Substitutions in a nanobody against a Flavobacterium PrcB C-terminal domain-containing protein

The target was a PrcB C-terminal domain-containing protein from Flavobacterium.

Target sequence: MKNILILFIVFTFFCCKPKNEDFKFYECEFLFSEVAGNPFDSIDKYNKWVDNKQDAINLKVHFNDLELNKRNLDSLYKTKAQYFFIIGGGGIWVQAKNCRAEIKNDTLFIIYKPKWNREPVGEAASTMICMELDKTKYPNYRELTIDYIQE

Starting nanobody sequence: QVQLVESGGGVVQAGGSLRLSCAASGSFDRIFYQAWYRQAPGNVRRLVAAINVDTDKTNYEDSVRGRFTISRDNAENTVSLQMNSLKPEDTAIYYCNVIVKLRGTSVMIESWGQGTQVTVSS

Predicted structure:
Amino acid sequence: MKNILILFIVFTFFCCKPKNEDFKFYECEFLFSEVAGNPFDSIDKYNKWVDNKQDAINLKVHFNDLELNKRNLDSLYKTKAQYFFIIGGGGIWVQAKNCRAEIKNDTLFIIYKPKWNREPVGEAASTMICMELDKTKYPNYRELTIDYIQE
Amino acid sequence: QVQLVESGGGVVQAGGSLRLSCAASGSFDRIFYQAWYRQAPGNVRRLVAAINVDTDKTNYEDSVRGRFTISRDNAENTVSLQMNSLKPEDTAIYYCNVIVKLRGTSVMIESWGQGTQVTVSS
């Protein structure tokens, strides 16, 4: 009986693995205050890590989820870092819910499954997204190369 | 999703002035960037002047600096280009460019006007 109960607990634990909480993706807004030109000409210039309160305040970071905006920034950045990026264009739309991350070697891959959309003539679309990372698990996150994979 | 209405182009003699206007409307609740580009025959479209709406910082092509002034009206979501001391080499199609956030999303849309002809005769 005790061995059968232990096996059940171990089996249920494997079947009910929690979601990967190391990487979370949110839709967010931030300032382009460091941008002198068209954001769409060099989107990667606006991609950045935010891992402290002062930088988040200076960028006027705002989440589309009001509860995320209520978090204490000092407490948040003790364990979390955020990577802000802009993605899309070329007739595709990317949503935060369709993003995930994997680390291989020294590269963090942002993996996305876009929705194909026919944009009106003269329009292009991109999405502002924040990836939130557990920096206690990945203390060297600033040394990672960021790359993208379209599925 | 975004409509741009350009006006103010035309024919003018060298040394004259024109004022271009571009009004933006549509399903957006924030403007990030407004600009004027131009394209002369046989050339690529090039930036003339831009304004970062978040910071009010402006940027000008070197050849128009001191002659052209970009400005905007927040209430009407209108960007204007005051063009003074016009030269024949300013002859081009001028395009309004805008980057906005779609209402209720974090999606940015870049949109272009259809263009307005500016012709500077000697």

All structures and binding changes described here were computed, and none was measured.

1. L102R was a predicted gain for binding. Leu102, in the binder's CDR3, had made no lasting contact with the target, whereas arginine formed a salt bridge with target Glu119. A long, positively charged side chain can pair with a carboxylate that leucine has no way to use, which is the likeliest reason for the gain. Packing also shifted elsewhere, with binder Gln1 picking up target Pro120 and binder Lys101 leaving target Met128. This candidate became the parent sequence.

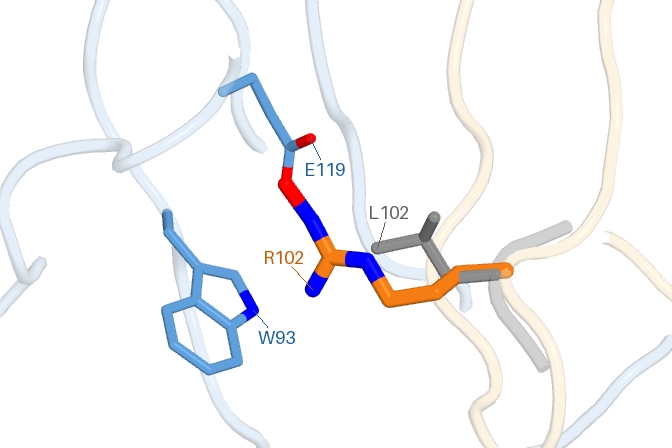
L102R beside target Trp93 and Glu119, with the old side chain in gray, the new one in orange and target residues in blue. These views use one predicted model apiece and draw its polar contacts as dashes; the text follows the consensus of the predictions, so the two can differ.

2. N59I and R102Q came next, and the predicted call was sharply reduced binding. In CDR2, Ile59 settled against target Ala36, which asparagine had only grazed. In CDR3, neutral Gln102 gave up the salt bridge to target Glu119 and merely brushed target Trp93. Losing the charge pair is a plausible cause and agrees with the first candidate, though the two substitutions were not tested separately. The parent sequence kept Asn59 and Arg102.

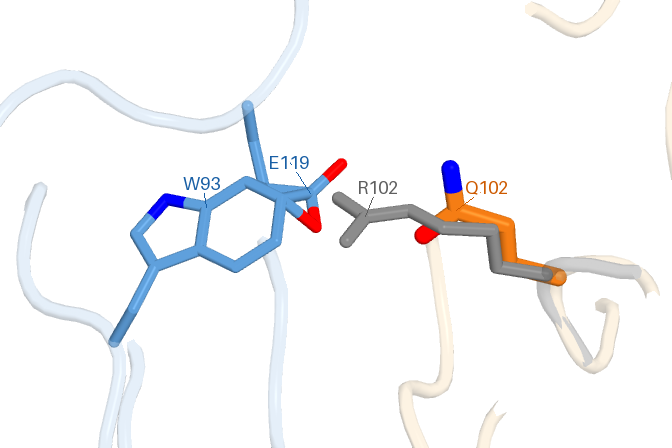
R102Q with target Trp93 and Glu119.

3. With M108F, the nanobody was expected to bind less strongly. Met108 in CDR3 had nestled among target Phe32, Pro39, Phe40, Ile86 and Met128. Phenylalanine preserved the backbone hydrogen bond to target Ser126, but of that hydrophobic group it retained only Met128. The pocket probably suited a flexible chain that could bend to its shape better than a flat, rigid ring, so hydrophobicity alone was not enough. Met108 stayed.

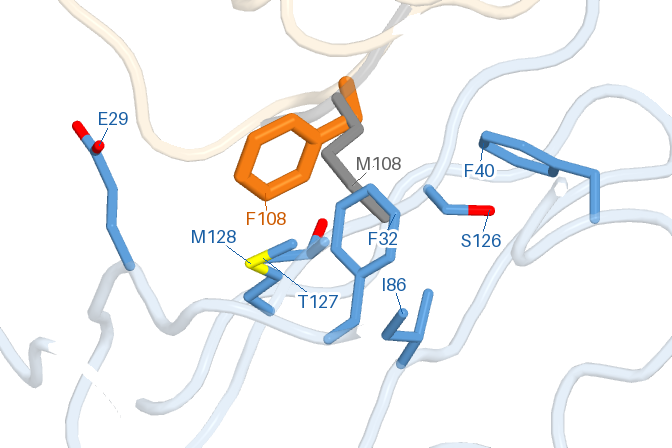
M108F among target residues including Phe32, Phe40, Ile86, Ser126 and Met128.

4. The computed verdict on F32L was that it stabilized binding. The binder's Phe32, in CDR1, had rested against the target's Phe32 and Met128. The smaller leucine made only glancing contact with target Phe32, and binder Asp54 also lost its packing against target Leu31. Since contacts were lost and none gained, they do not explain the improvement. F32L joined L102R in the parent sequence.

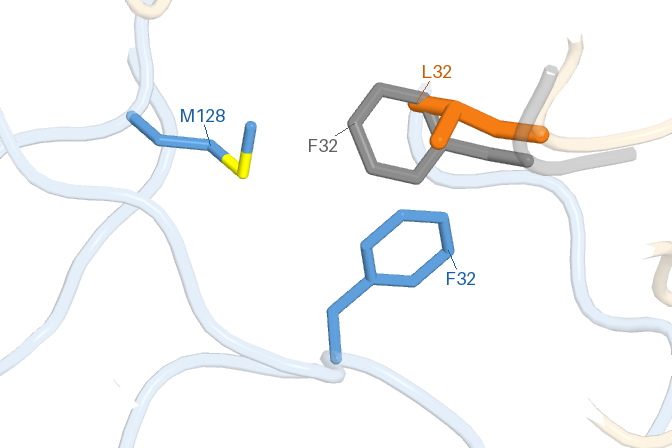
The binder substitution F32L with target Phe32 and Met128.

5. Y33D with E110D greatly weakened predicted binding. In the parent sequence, Tyr33 of CDR1 lay along target Ala36, Gly37 and Asn38. Glu110 of CDR3 hydrogen-bonded to target Asn38, leaned on target Phe40 and paired its backbone with that of target Ala124. The candidate could not be placed reliably on the target, so its contacts were unknown. Aspartate offers neither the broad face of tyrosine nor the reach of glutamate, and either shortfall could have mattered. Both substitutions were dropped.

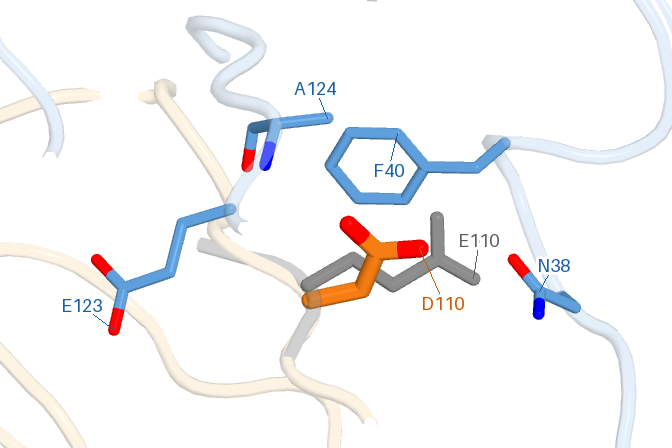
E110D, laid onto the earlier design's pose, with target Asn38, Phe40, Glu123 and Ala124.

6. R103P and V107T, both in CDR3, together helped binding in the prediction. Val107 had only skimmed target Trp93 and the strand from Ala125 to Thr127. Threonine has nearly the same shape but carries a hydroxyl, and it hydrogen-bonded to target Trp93 and Thr127. Position 103 had no persistent target contact before or after, although proline may have stiffened the loop. Nearby, the backbone of binder Gly104 gained a hydrogen bond to target Asn64, while binder Ser106 lost one to target Glu27. The threonine bonds are an appealing explanation, but the credit belongs to the pair. Both entered the parent sequence.

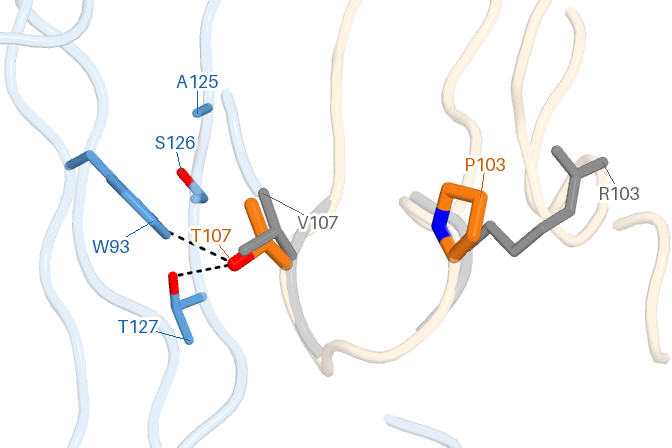
V107T and R103P with target Trp93, Ala125, Ser126 and Thr127.

7. Y33W was a loss for modelled binding. Tryptophan covered the same target residues as tyrosine had, namely Ala36, Gly37 and Asn38, so the larger ring found no new partner. Meanwhile binder Asn52 lost its packing against target Ala36, and binder Ser111 came away from target Glu123. The extra bulk may have nudged neighbouring residues out of place, though the ring's own contacts showed no obvious fault. Tyr33 was retained.

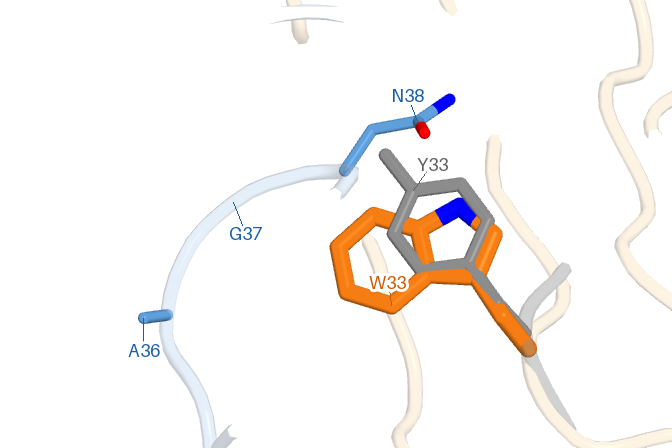
Y33W with target Ala36, Gly37 and Asn38.

8. For the CDR3 pair K101R and S106G, the prediction was much reduced binding. Arg101 reproduced lysine's packing and salt bridge with target Glu29. Ser106 had fitted against target Glu27, Cys28 and Met128, hydrogen-bonding to the Met128 backbone through both its own backbone and its hydroxyl. Glycine replaced all of this with a backbone hydrogen bond to target Glu27. Binder Tyr37, in the framework, also lost its hydrogen bonds to target Asn38 and Asp41. The contacts suggest that flexible glycine loosened the pairing with the target strand, without ruling out a cost from arginine. Neither was kept.

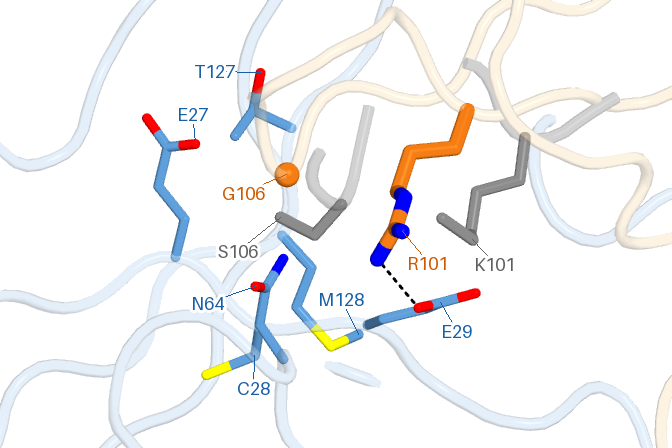
S106G and K101R with target residues including Glu27, Cys28, Glu29 and Met128.

9. Carrying T55A and S106T, the nanobody was predicted to bind far less strongly. Thr106 kept the serine's contacts and added packing against target Glu29. In CDR2, Thr55 had touched target Leu31 and Glu34 and hydrogen-bonded to the Glu34 backbone. Alanine, lacking the hydroxyl, just sat against target Ser33. Binder Tyr37 again lost its bonds to target Asn38 and Asp41. A looser hold on this target loop could account for the result, but the added methyl at 106 might also have shifted the fit. The parent sequence was unchanged.

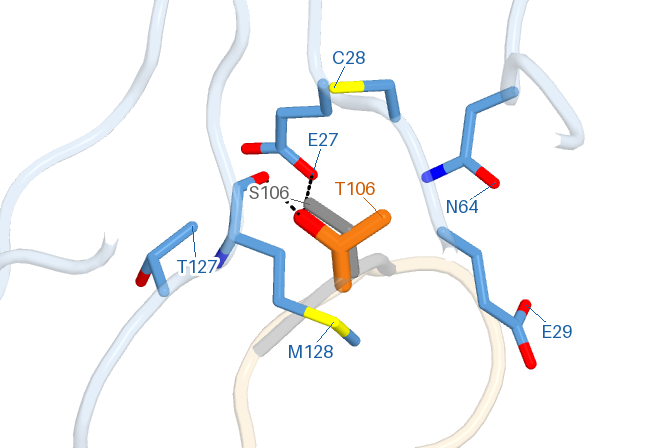
S106T with target Glu27, Cys28, Glu29, Asn64, Thr127 and Met128.

10. The candidate combining N97S and I109V was computed to destabilize binding. Both substitutions shortened a CDR3 side chain while keeping its general character. Ser97 no longer made the hydrogen bond from Asn97 to target Asn38. Val109 still met target Glu123 but lost isoleucine's contacts with target Glu119 and Ala125, and the backbone of binder Val2 lost its bond to target Glu123. Reach may have mattered at either position or at both. The substitutions were discarded.

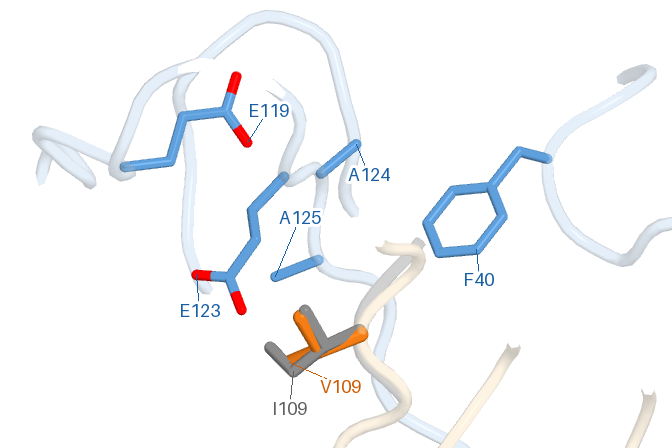
I109V with target Phe40, Glu119, Glu123, Ala124 and Ala125.

11. I99L weakened predicted binding. Ile99 in CDR3 had pressed against target Pro39 and Phe40, while leucine contacted target Phe32 and Pro39. Binder Met108 lost Phe40 as well, and binder Tyr37 lost its bond to target Asp41. Leucine and isoleucine are the same size and differ in where they branch, so the shape of this hydrophobic cluster seems to have been what counted. The parent sequence kept Ile99.

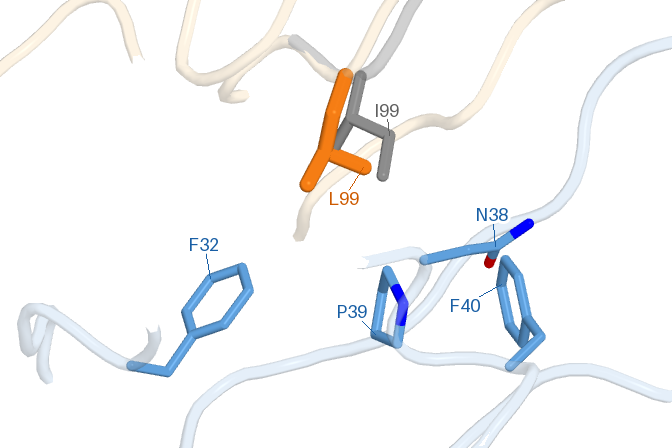
I99L with target Phe32, Asn38, Pro39 and Phe40.

12. Y33N with T105Y hurt binding badly, according to the prediction. No dependable binding arrangement emerged, so only the old contacts could be read. Thr105 in CDR3 had made marginal contact with target Glu27 and Asn64, whereas Tyr33 had covered the target loop from Ala36 to Asn38. As with the candidate containing Y33D, a small polar residue at 33 coincided with an uncertain placement. That hints that the ring was important, but both candidates carried a second substitution, and a bulky tyrosine at 105 could have caused its own trouble. Neither change went forward.

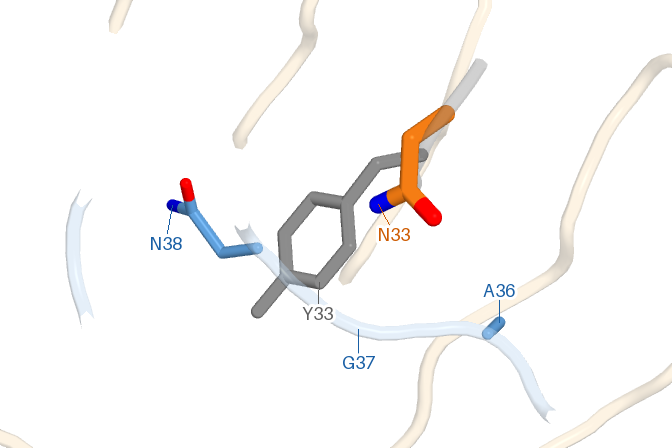
Y33N with target Ala36, Gly37 and Asn38.

13. N52P was a large predicted loss for binding. Asn52 in CDR2 had hydrogen-bonded to the backbone of target Ser33 and Val35 and lain against target Ala36. Proline made only faint contact with Val35. It has no side-chain amide to satisfy an exposed loop backbone, and its ring may also have distorted CDR2. The effect spread, as binder Tyr33 left target Ala36 and binder Tyr37 lost its bonds to target Asn38 and Asp41. Asn52 stayed.

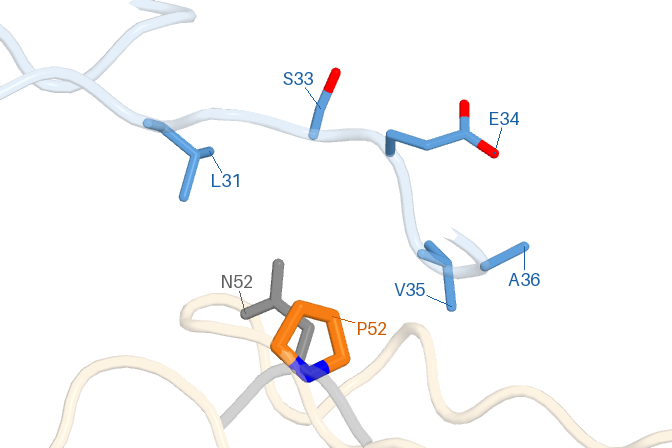
N52P with target Leu31, Ser33, Glu34, Val35 and Ala36.

14. K101L and S106A were tried together, and the computed call was reduced binding. Leu101 still lay against target Glu29 but could not form the salt bridge. Ala106 preserved serine's packing and its backbone pairing with target Met128, and added a backbone bond to target Glu27, but the hydroxyl's bond to Met128 was gone. Binder Asn52 and Thr55 also lost hydrogen bonds to the target backbone. Packing apparently did not make up for the missing polar interactions, although the share of each substitution remained unknown. Both were set aside.

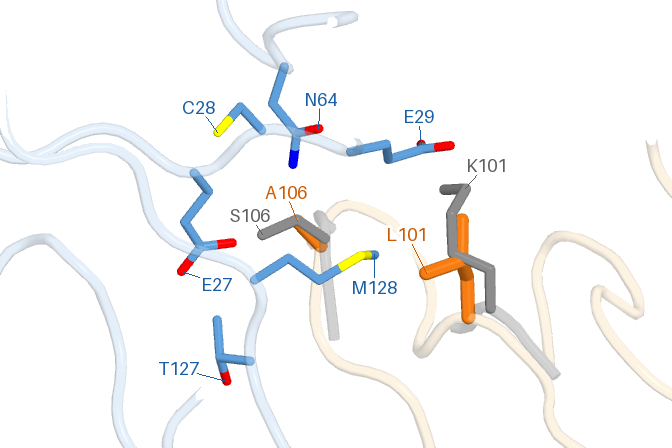
S106A and K101L with target residues including Glu27, Cys28, Glu29 and Met128.

15. With I99M, the nanobody was expected to bind much less strongly. Methionine touched target Pro39 and Phe40, just as isoleucine had, so its own contacts do not explain the drop. Around it, binder Asn97 lost its bond to target Asn38, binder Tyr37 lost its bond to target Asp41, and binder Met108 came off target Pro39. Taken with I99L, this suggests that isoleucine's compact shape, branched near the backbone, helped its neighbours sit properly. Ile99 again remained.

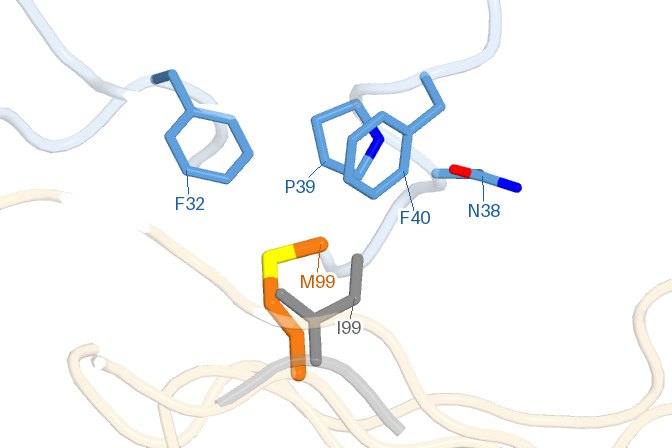
I99M with target Phe32, Asn38, Pro39 and Phe40.

16. The modelled verdict on I51V was roughly neutral for binding. Either side chain at this CDR2 position only grazed target Ala36, so removing a methyl group probably changed little at the interface. The backbone bond from binder Gly104 to target Asn64 disappeared without an evident cost. With no gain to carry forward, the parent sequence kept Ile51.

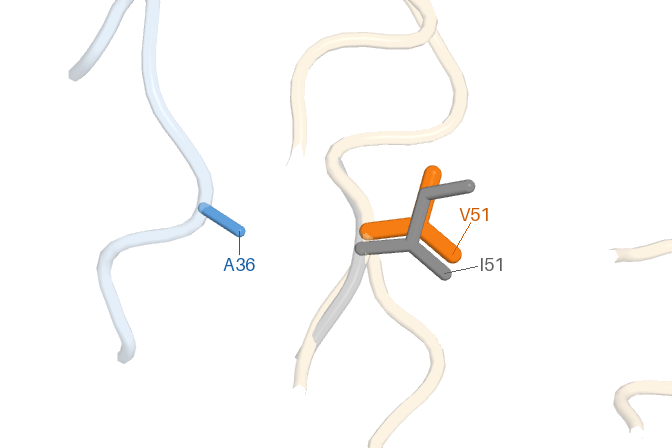
I51V with target Ala36.

17. I109Q severely weakened predicted binding. Ile109 had packed against target Glu119, Glu123 and Ala125, and it sat between binder Met108 and Glu110, whose backbones paired with the target strand. The glutamine candidate had no trustworthy position on the target, leaving no new contacts to inspect. Isoleucine favors an extended backbone and supplies a firm nonpolar surface, and a flexible polar chain may have done neither job. The substitution was rejected.

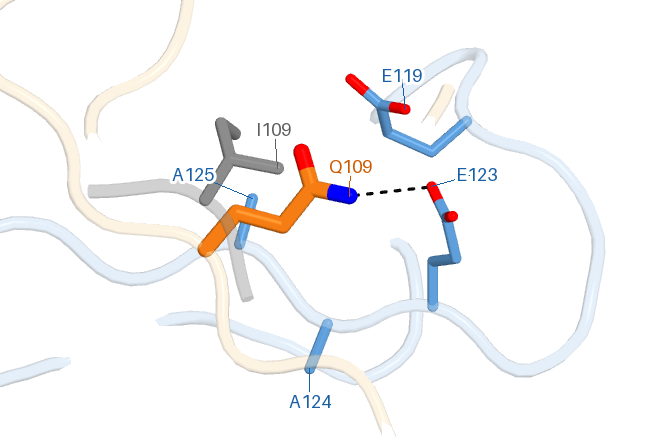
I109Q with target Glu119, Glu123, Ala124 and Ala125.

The best design overall was candidate 6, which carried F32L, L102R, R103P and V107T. Its predicted binding was far better than that of the starting nanobody, and its interface was modelled with confidence.

Final sequence: QVQLVESGGGVVQAGGSLRLSCAASGSFDRILYQAWYRQAPGNVRRLVAAINVDTDKTNYEDSVRGRFTISRDNAENTVSLQMNSLKPEDTAIYYCNVIVKRPGTSTMIESWGQGTQVTVSS

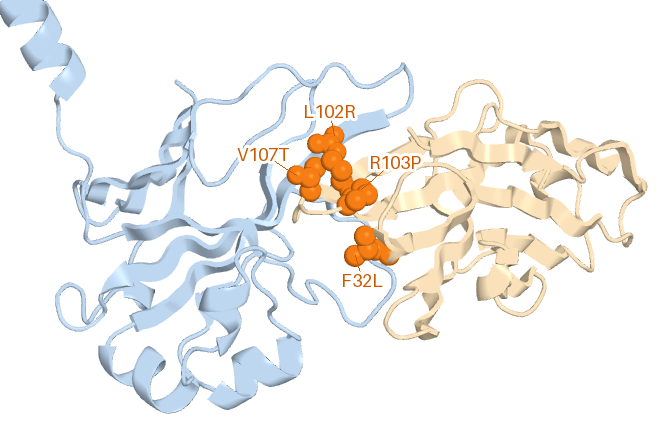
The whole final complex, with the target in pale blue, the binder in pale orange and the side chains that differ from the start as orange spheres.

The predictions favored a binder whose CDR3 ran alongside the target strand from Glu123 to Met128, pairing backbones through binder Ser106, Met108 and Glu110. Side-chain shape mattered here. Flexible methionine at 108 and isoleucine at 99 suited the hydrophobic patch around target Pro39 and Phe40, and isoleucine was preferred at 109. Serine at 106 and threonine at 107 supplied hydroxyls for hydrogen bonds, though both positions were only changed in pairs, the threonine together with Pro103. The target's acidic residues were best met by positive charges, with binder Arg102 at Glu119 and binder Lys101 and Arg30 at Glu29.

Along the target stretch from Leu31 to Asp41, the favored design had tyrosine at binder position 33 for packing, Asn52 and Thr55 for hydrogen bonds to the backbone, and Tyr37, Asn97 and Glu110 for hydrogen bonds to target Asn38. Leucine was preferred to phenylalanine at binder position 32, for no reason evident in the contacts. The predictions argued against phenylalanine at 108, tryptophan at 33, proline at 52 and glutamine at 109, and, less directly, against shortening polar side chains or removing salt bridges. Even conservative swaps such as leucine or methionine at 99 carried a predicted cost.